Biochemist: The target is the Sigma-B regulator RsbR from Streptomyces sp. e14.

Target sequence: MAQGARCAILDVTGVPSADPPAVRQLLRTVAAVRLTGTECVVCGIRPAVAQAVVRLGLDPGTVVTRTSLDDALAYALRRLSSGAGER

Starting minibinder: SIYIVKKLKKGKTKKEAEKFIEEVMEEFEEMIEEEEDEEIKKILIEQKEATREILIILAKEFGGKVVEVRVMPLFKAGDYIIILSLEIEN

This is the structural model for those sequences.
């Protein structure tokens, strides 16, 4: 019996800045969540955190991001609907 | 909607992180026991297990830096979304 689709939204609005180890830990967390079969979306990334990702030379295209929780939720709902492969 | 608000204290031990996870699992168990709709109960059980897996990852990666995790299970048509709002101490 097929399992329902799962999505986790990580809202990091409460993270105003992050040092390089914390940014790496965030990205490892996203990767680990995805390995459990859960689609993962990050939202609420502050400019200082985004600048840290760029400075570390990380590929932002490997992380699904949205600006706000509302945008992340809208994305997750669309993914679950289309990912079901049915109407 | 179901809403769980828990904080990890600035963690000094693995035992403190495990206690937090068990507290979240207990809240899920209460919701499951109170739910009478069998389809919603099944969804809550799946959300409980998915949430546990994610919390173990957070404790491993962020233990002492996580101040607050808010868990909000949402479901629609048998699918579900888990929202985790993190507050991380610098």
């Amino acid at each position: 019996m097929a399992q329902g689709a799962r999505c986790a939204i990580l809202d990091v609005t409460g993270v105003p800045s992050a040092d390089p180890p914390a940014v790496r830990q965030l990205l490892r967390t996203v990767a680990a969540v995805r390995l459990t079969g859960t689609e993962c979306v990050v939202c609420g990334i502050r400019p200082a955190v985004a600048q840290a990702v760029v400075r570390l030379g990380l590929d932002p295209g490997t992380v699904v991001t949205r600006t706000s929780l509302d945008d992340a939720l809208a994305y997750a709902l669309r993914r679950l609907s289309s990912g079901a492969g049915e109407r | 909607s179901i809403y769980i608000v828990k904080k990890l204290k600035k963690g000094k031990t693995k035992k403190e992180a495990e206690k937090f996870i068990e507290e979240v699992m207990e809240e899920f168990e209460e919701m499951i026991e109170e739910e009478e709709d069998e389809e919603i109960k099944k969804i809550l059980i799946e959300q409980k297990e998915a949430t546990r897996e994610i919390l173990i990852i957070l404790a491993k990666e962020f233990g002492g830096k996580v101040v607050e995790v808010r868990v909000m299970p949402l479901f629609k048509a048998g699918d579900y979304i888990i929202i985790l709002s993190l507050e991380i101490e610098n």

Structural biologist: All structures here are predicted, and every verdict on binding comes from scoring those models rather than from measurement.

Biochemist: What happens with E to K at position 61 and I to V at 82 in the binder?

Structural biologist: The variant underperforms in silico and has no reliable pose. In the parent, helical E61 forms a salt bridge with target R28, which lysine would probably repel. Strand residue I82 makes backbone hydrogen bonds to target C7 and I9, which valine could in principle keep.

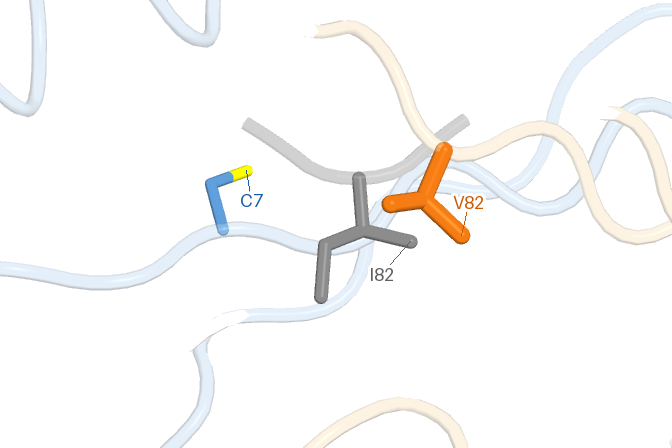
I to V at 82 beside target C7, overlaid on the parent's pose, with the old side chain gray, the new one orange and target residues blue. Here and below, any dashes link polar atoms that lie close in one sampled model; the text follows the consensus of the predictions, so the two can differ.

Biochemist: And I to V at 54 with L to H at 58?

Structural biologist: The predicted effect is negative, and the binder's placement becomes uncertain. Both sit on its second helix, I54 grazing target A8 and V33, and L58 grazing T29. Smaller or more polar side chains may cover that surface less well.

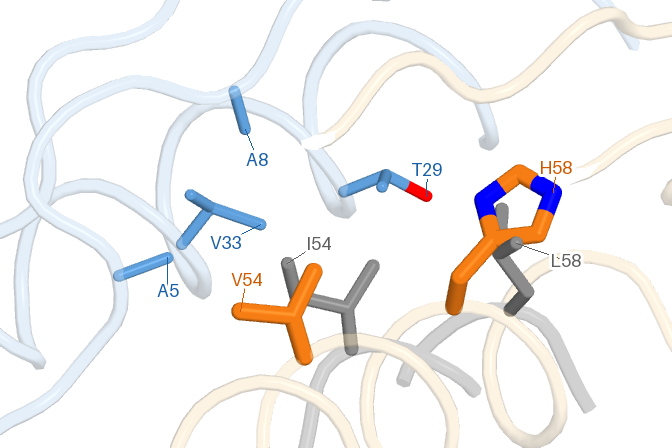
I to V at 54 and L to H at 58, with target A5, A8, T29 and V33.

Biochemist: What about L to Y at 58 and I to V at 81?

Structural biologist: That pair is predicted to diminish binding, with no dependable pose. I81, on the binder's third strand, nestles among target I9, A76, L77 and L80. Valine might underfill this hydrophobic patch, or tyrosine might crowd target T29.

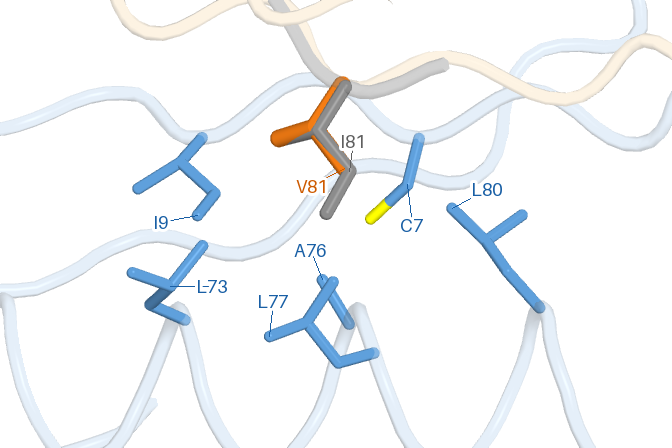
I to V at 81, with target I9, A76, L77 and L80.

Biochemist: Take A to S at 50 and I to V at 83.

Structural biologist: This variant is inferior by the score and cannot be placed confidently. The parent's A50 has no consistent target contact, while I83 rests against target I9 and L69. Losing a methyl group could loosen that packing, though serine could also weaken the helix.

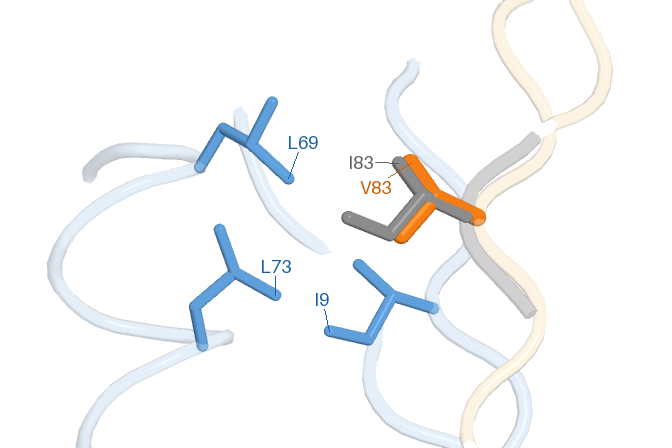
I to V at 83, with target I9, L69 and L73.

Biochemist: How do F to T at 62 and L to R at 84 fare?

Structural biologist: They are predicted to diminish binding, and the docking is unresolved. F62 lies against target Q25 and L26. L84 packs with target L10 while its backbone pairs with I9 and D11. Threonine removes an aromatic surface and arginine brings charge to a greasy contact, so either could be responsible.

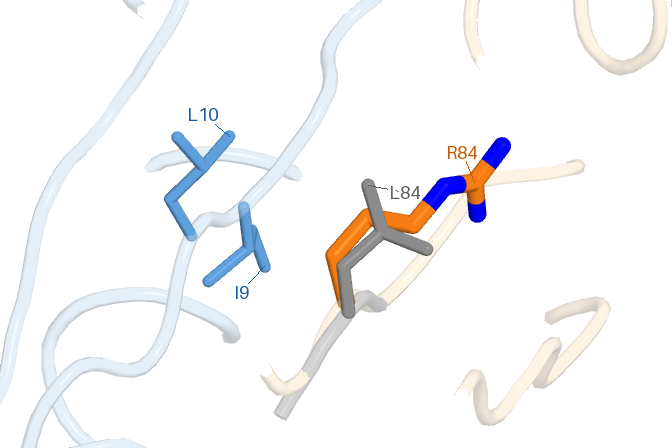
L to R at 84, with target I9 and L10.

Biochemist: Suppose D becomes W at 79 and L becomes Y at 86?

Structural biologist: The variant is predicted to bind more weakly, without a trustworthy pose. D79 hydrogen-bonds to the backbone of target A5 and touches L80, while L86 pairs with target D11 through its backbone. Large rings may fit poorly at these ends of the paired strand.

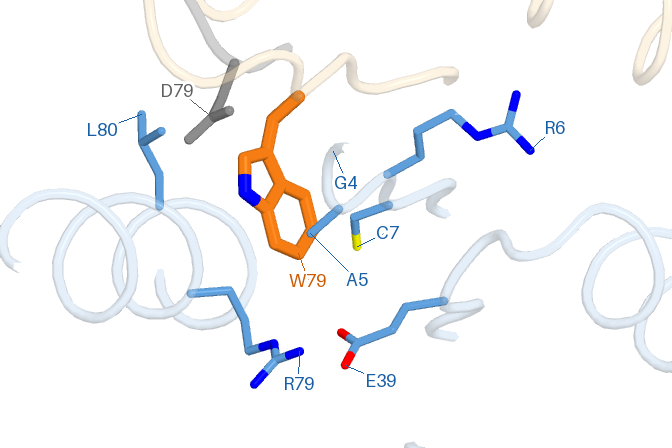
D to W at 79, with target residues including A5, R6 and L80.

Biochemist: What of I to S at 81 and S to N at 85?

Structural biologist: The pair underperforms in silico, leaving no convincing complex. Binder S85 only brushes target D11, whereas I81 fills the patch around target I9 and L77. As with valine, a smaller residue at 81 accompanies a loss, which suggests that nonpolar bulk matters there.

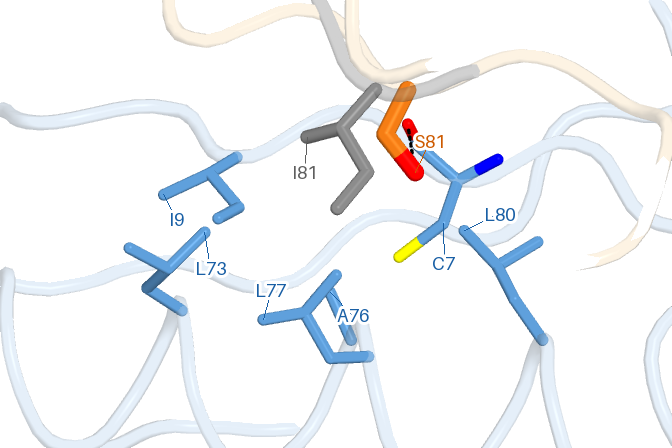
I to S at 81, with target I9, A76, L77 and L80.

Biochemist: And I to P at 82 with L to I at 84?

Structural biologist: This variant is predicted to bind far more tightly and becomes the parent. Proline has no backbone NH to donate, and position 82 loses its hydrogen bond to target C7, as does binder Y80. However, P82 keeps the bond to target I9 and now packs against A8. I84 retains leucine's contacts with target I9, L10 and D11.

Elsewhere, binder E46, L74 and K76 gain contacts with target R6, L73 and L77, respectively. Proline's rigidity and isoleucine's preference for strands may improve the fit, but their contributions cannot be separated.

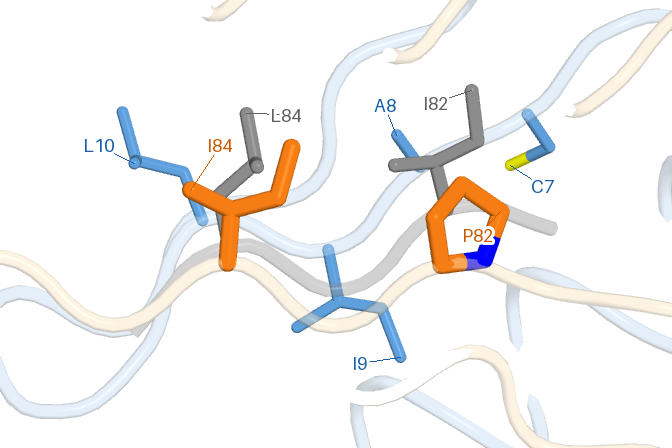
I to P at 82 and L to I at 84, with target C7, A8, I9 and L10.

Biochemist: From that parent, what about V to K at 67 and K to Q at 76?

Structural biologist: The predicted effect is strongly negative, and the pose becomes unreliable. Both lie on the binder's second strand. V67 has no regular target contact, but K76 leans on target L73 and L77. Lysine's long hydrocarbon stem may suit those leucines better than the shorter glutamine does.

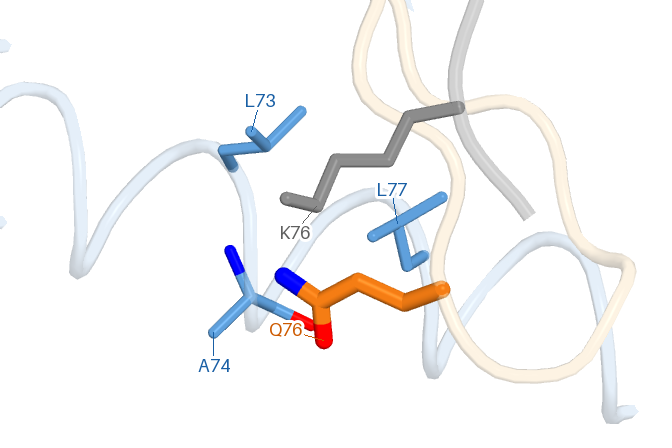
K to Q at 76, overlaid on the parent's pose, with target L73, A74 and L77.

Biochemist: What if V to K at 67 comes with D to N at 79?

Structural biologist: That combination outperforms the parent in silico, so both mutations carry forward. Position 67 stays clear of the target, N79 touches target L80 as aspartate does, and binder E46 gains a contact with target G4. A neutral amide may sit more comfortably beside leucine, but the contacts don't establish the cause. K67 is evidently tolerated here, casting suspicion on Q76 in the previous variant.

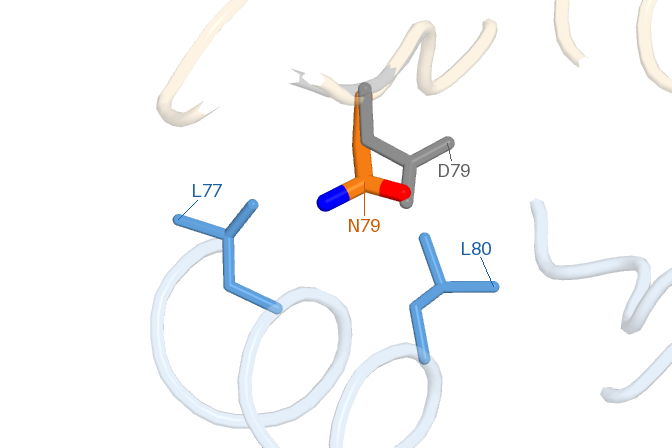
D to N at 79, with target L77 and L80.

Biochemist: How about P to F at 73 with K to Q at 76?

Structural biologist: The variant is inferior by the score, and it docks differently. Binder position 73 makes no lasting contact either way. Residue 76 leaves target L77 and hydrogen-bonds to Q25 and T29 instead. New hydrogen bonds need not mean a better interface when the whole arrangement changes.

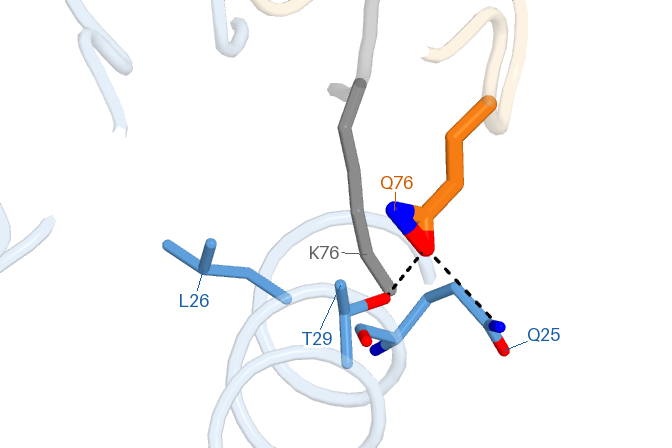
K to Q at 76, with the parent overlaid on the variant's pose, beside target Q25, L26 and T29.

Biochemist: And I to F at 4 with K to Q at 76?

Structural biologist: Predicted binding is weaker. Loop position 4 stays off the target, and Q76 keeps the contact with target L77, so simply losing that contact cannot be the explanation. Binder E46 and L58 do lose touch with target G4 and T29, perhaps reflecting a subtle shift.

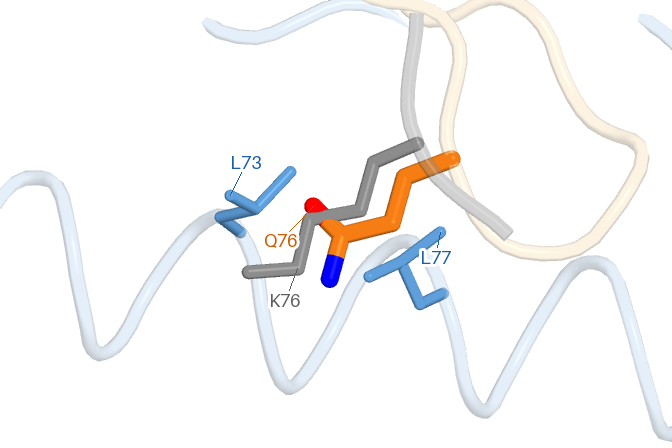
K to Q at 76, with target L73 and L77.

Biochemist: What does E to K at 68 do alongside K to Q at 76?

Structural biologist: The pair underperforms badly in silico and adopts a different pose. Strand position 68 has no stable target contact before or after. Q76 abandons target L77 to touch Q25 and hydrogen-bond to the backbone of A22. Four different partners now accompany Q76 in losses, which implicates it without isolating it.

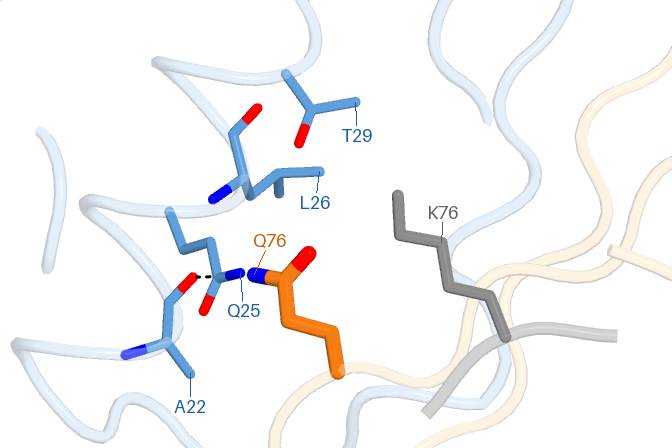
K to Q at 76, with the parent overlaid on the variant's pose, beside target A22, Q25, L26 and T29.

Biochemist: Consider I to F at 4 with V to L at 69.

Structural biologist: Predicted binding is essentially unchanged, and the parent stays. Neither position engages the target before or after. Binder E46 loses its contact with target G4, so that contact seems dispensable. F4 also looks tolerated, pointing again to Q76 in their earlier pairing.

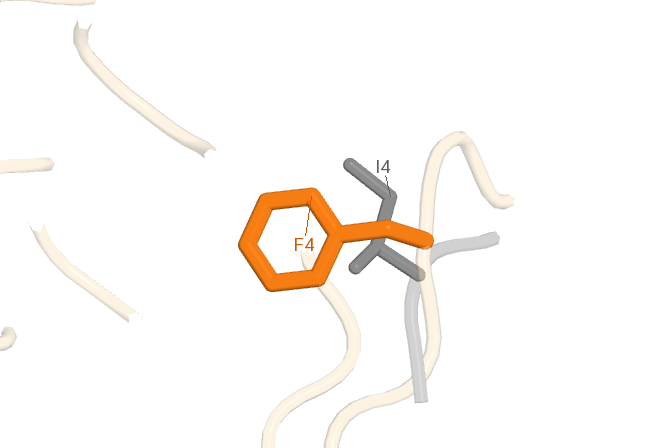
I to F at 4, with no target residue close enough to draw.

Biochemist: What about P to F at 73 with A to S at 77?

Structural biologist: The predicted effect is negative. Binder position 73 remains out of contact, and serine in the loop at 77 gives up alanine's faint touch on target L77. Binder I83 gains target L73, while E46 loses target G4. These small changes don't clearly explain the decline.

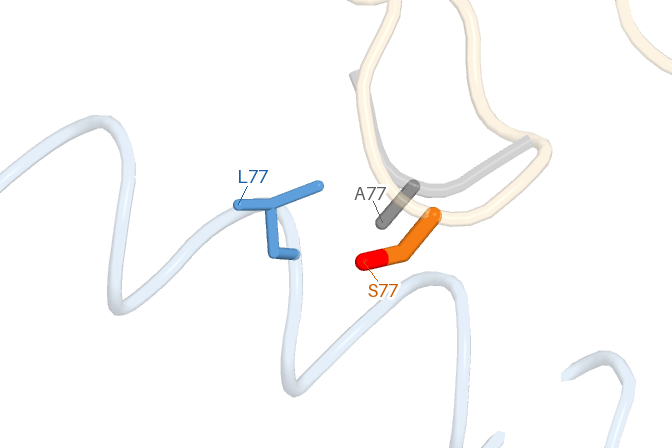
A to S at 77, with target L77.

Biochemist: And N to Q at 79 with L to R at 86?

Structural biologist: This variant is predicted to bind much more weakly, with no credible pose. In the parent, N79 touches target L80, and L86 packs against target V15 while pairing with the backbone of D11. Arginine may suit that valine poorly despite the nearby aspartate, though the longer glutamine could also contribute.

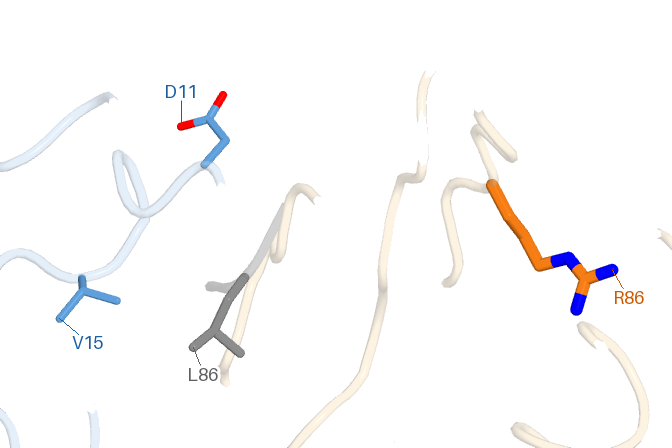
L to R at 86, overlaid on the parent's pose, with target D11 and V15.

Biochemist: Which design comes out best overall?

Structural biologist: The one combining V to K at 67, D to N at 79, I to P at 82 and L to I at 84. It is far superior to the start by the score, with a confidently predicted interface.

Its sequence: SIYIVKKLKKGKTKKEAEKFIEEVMEEFEEMIEEEEDEEIKKILIEQKEATREILIILAKEFGGKVKEVRVMPLFKAGNYIPIISLEIEN

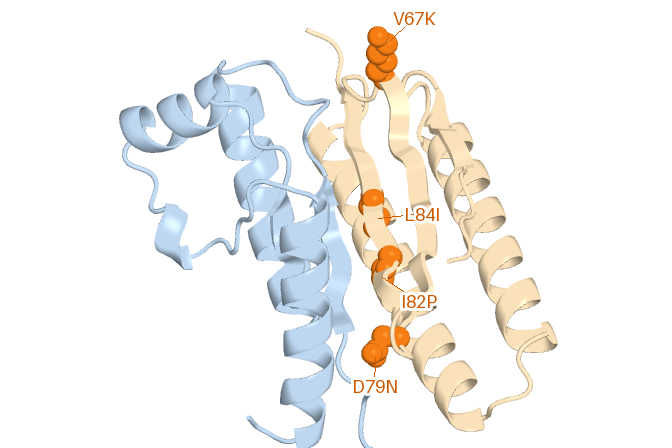
The whole final complex, with the target pale blue, the binder pale orange and side chains that differ from the start as orange spheres.

Biochemist: So what does this target want from a binder?

Structural biologist: The predictions favor a strand whose backbone pairs with target I9, D11 and G14, through binder P82, I84, L86 and I88. Its side chains should be largely hydrophobic: isoleucines at 81 and 83 for the patch around target I9, L69 and L77, P82 with I84 against target A8 and L10, and L86 and I88 against target V15. Binder L74, K76 and N79 cover target L73, L77 and L80.

Alongside, the favored helix presents nonpolar I54, I57, L58 and F62 to the target surface from Q25 to V33. Acidic E46 and E53 meet target R6, and E61 meets target R28.

With the caveat that every mutation comes in a pair, the predictions argue against shrinking 81 or 83, placing arginine at 84 or 86, reversing the charge at 61, or replacing K76 with glutamine.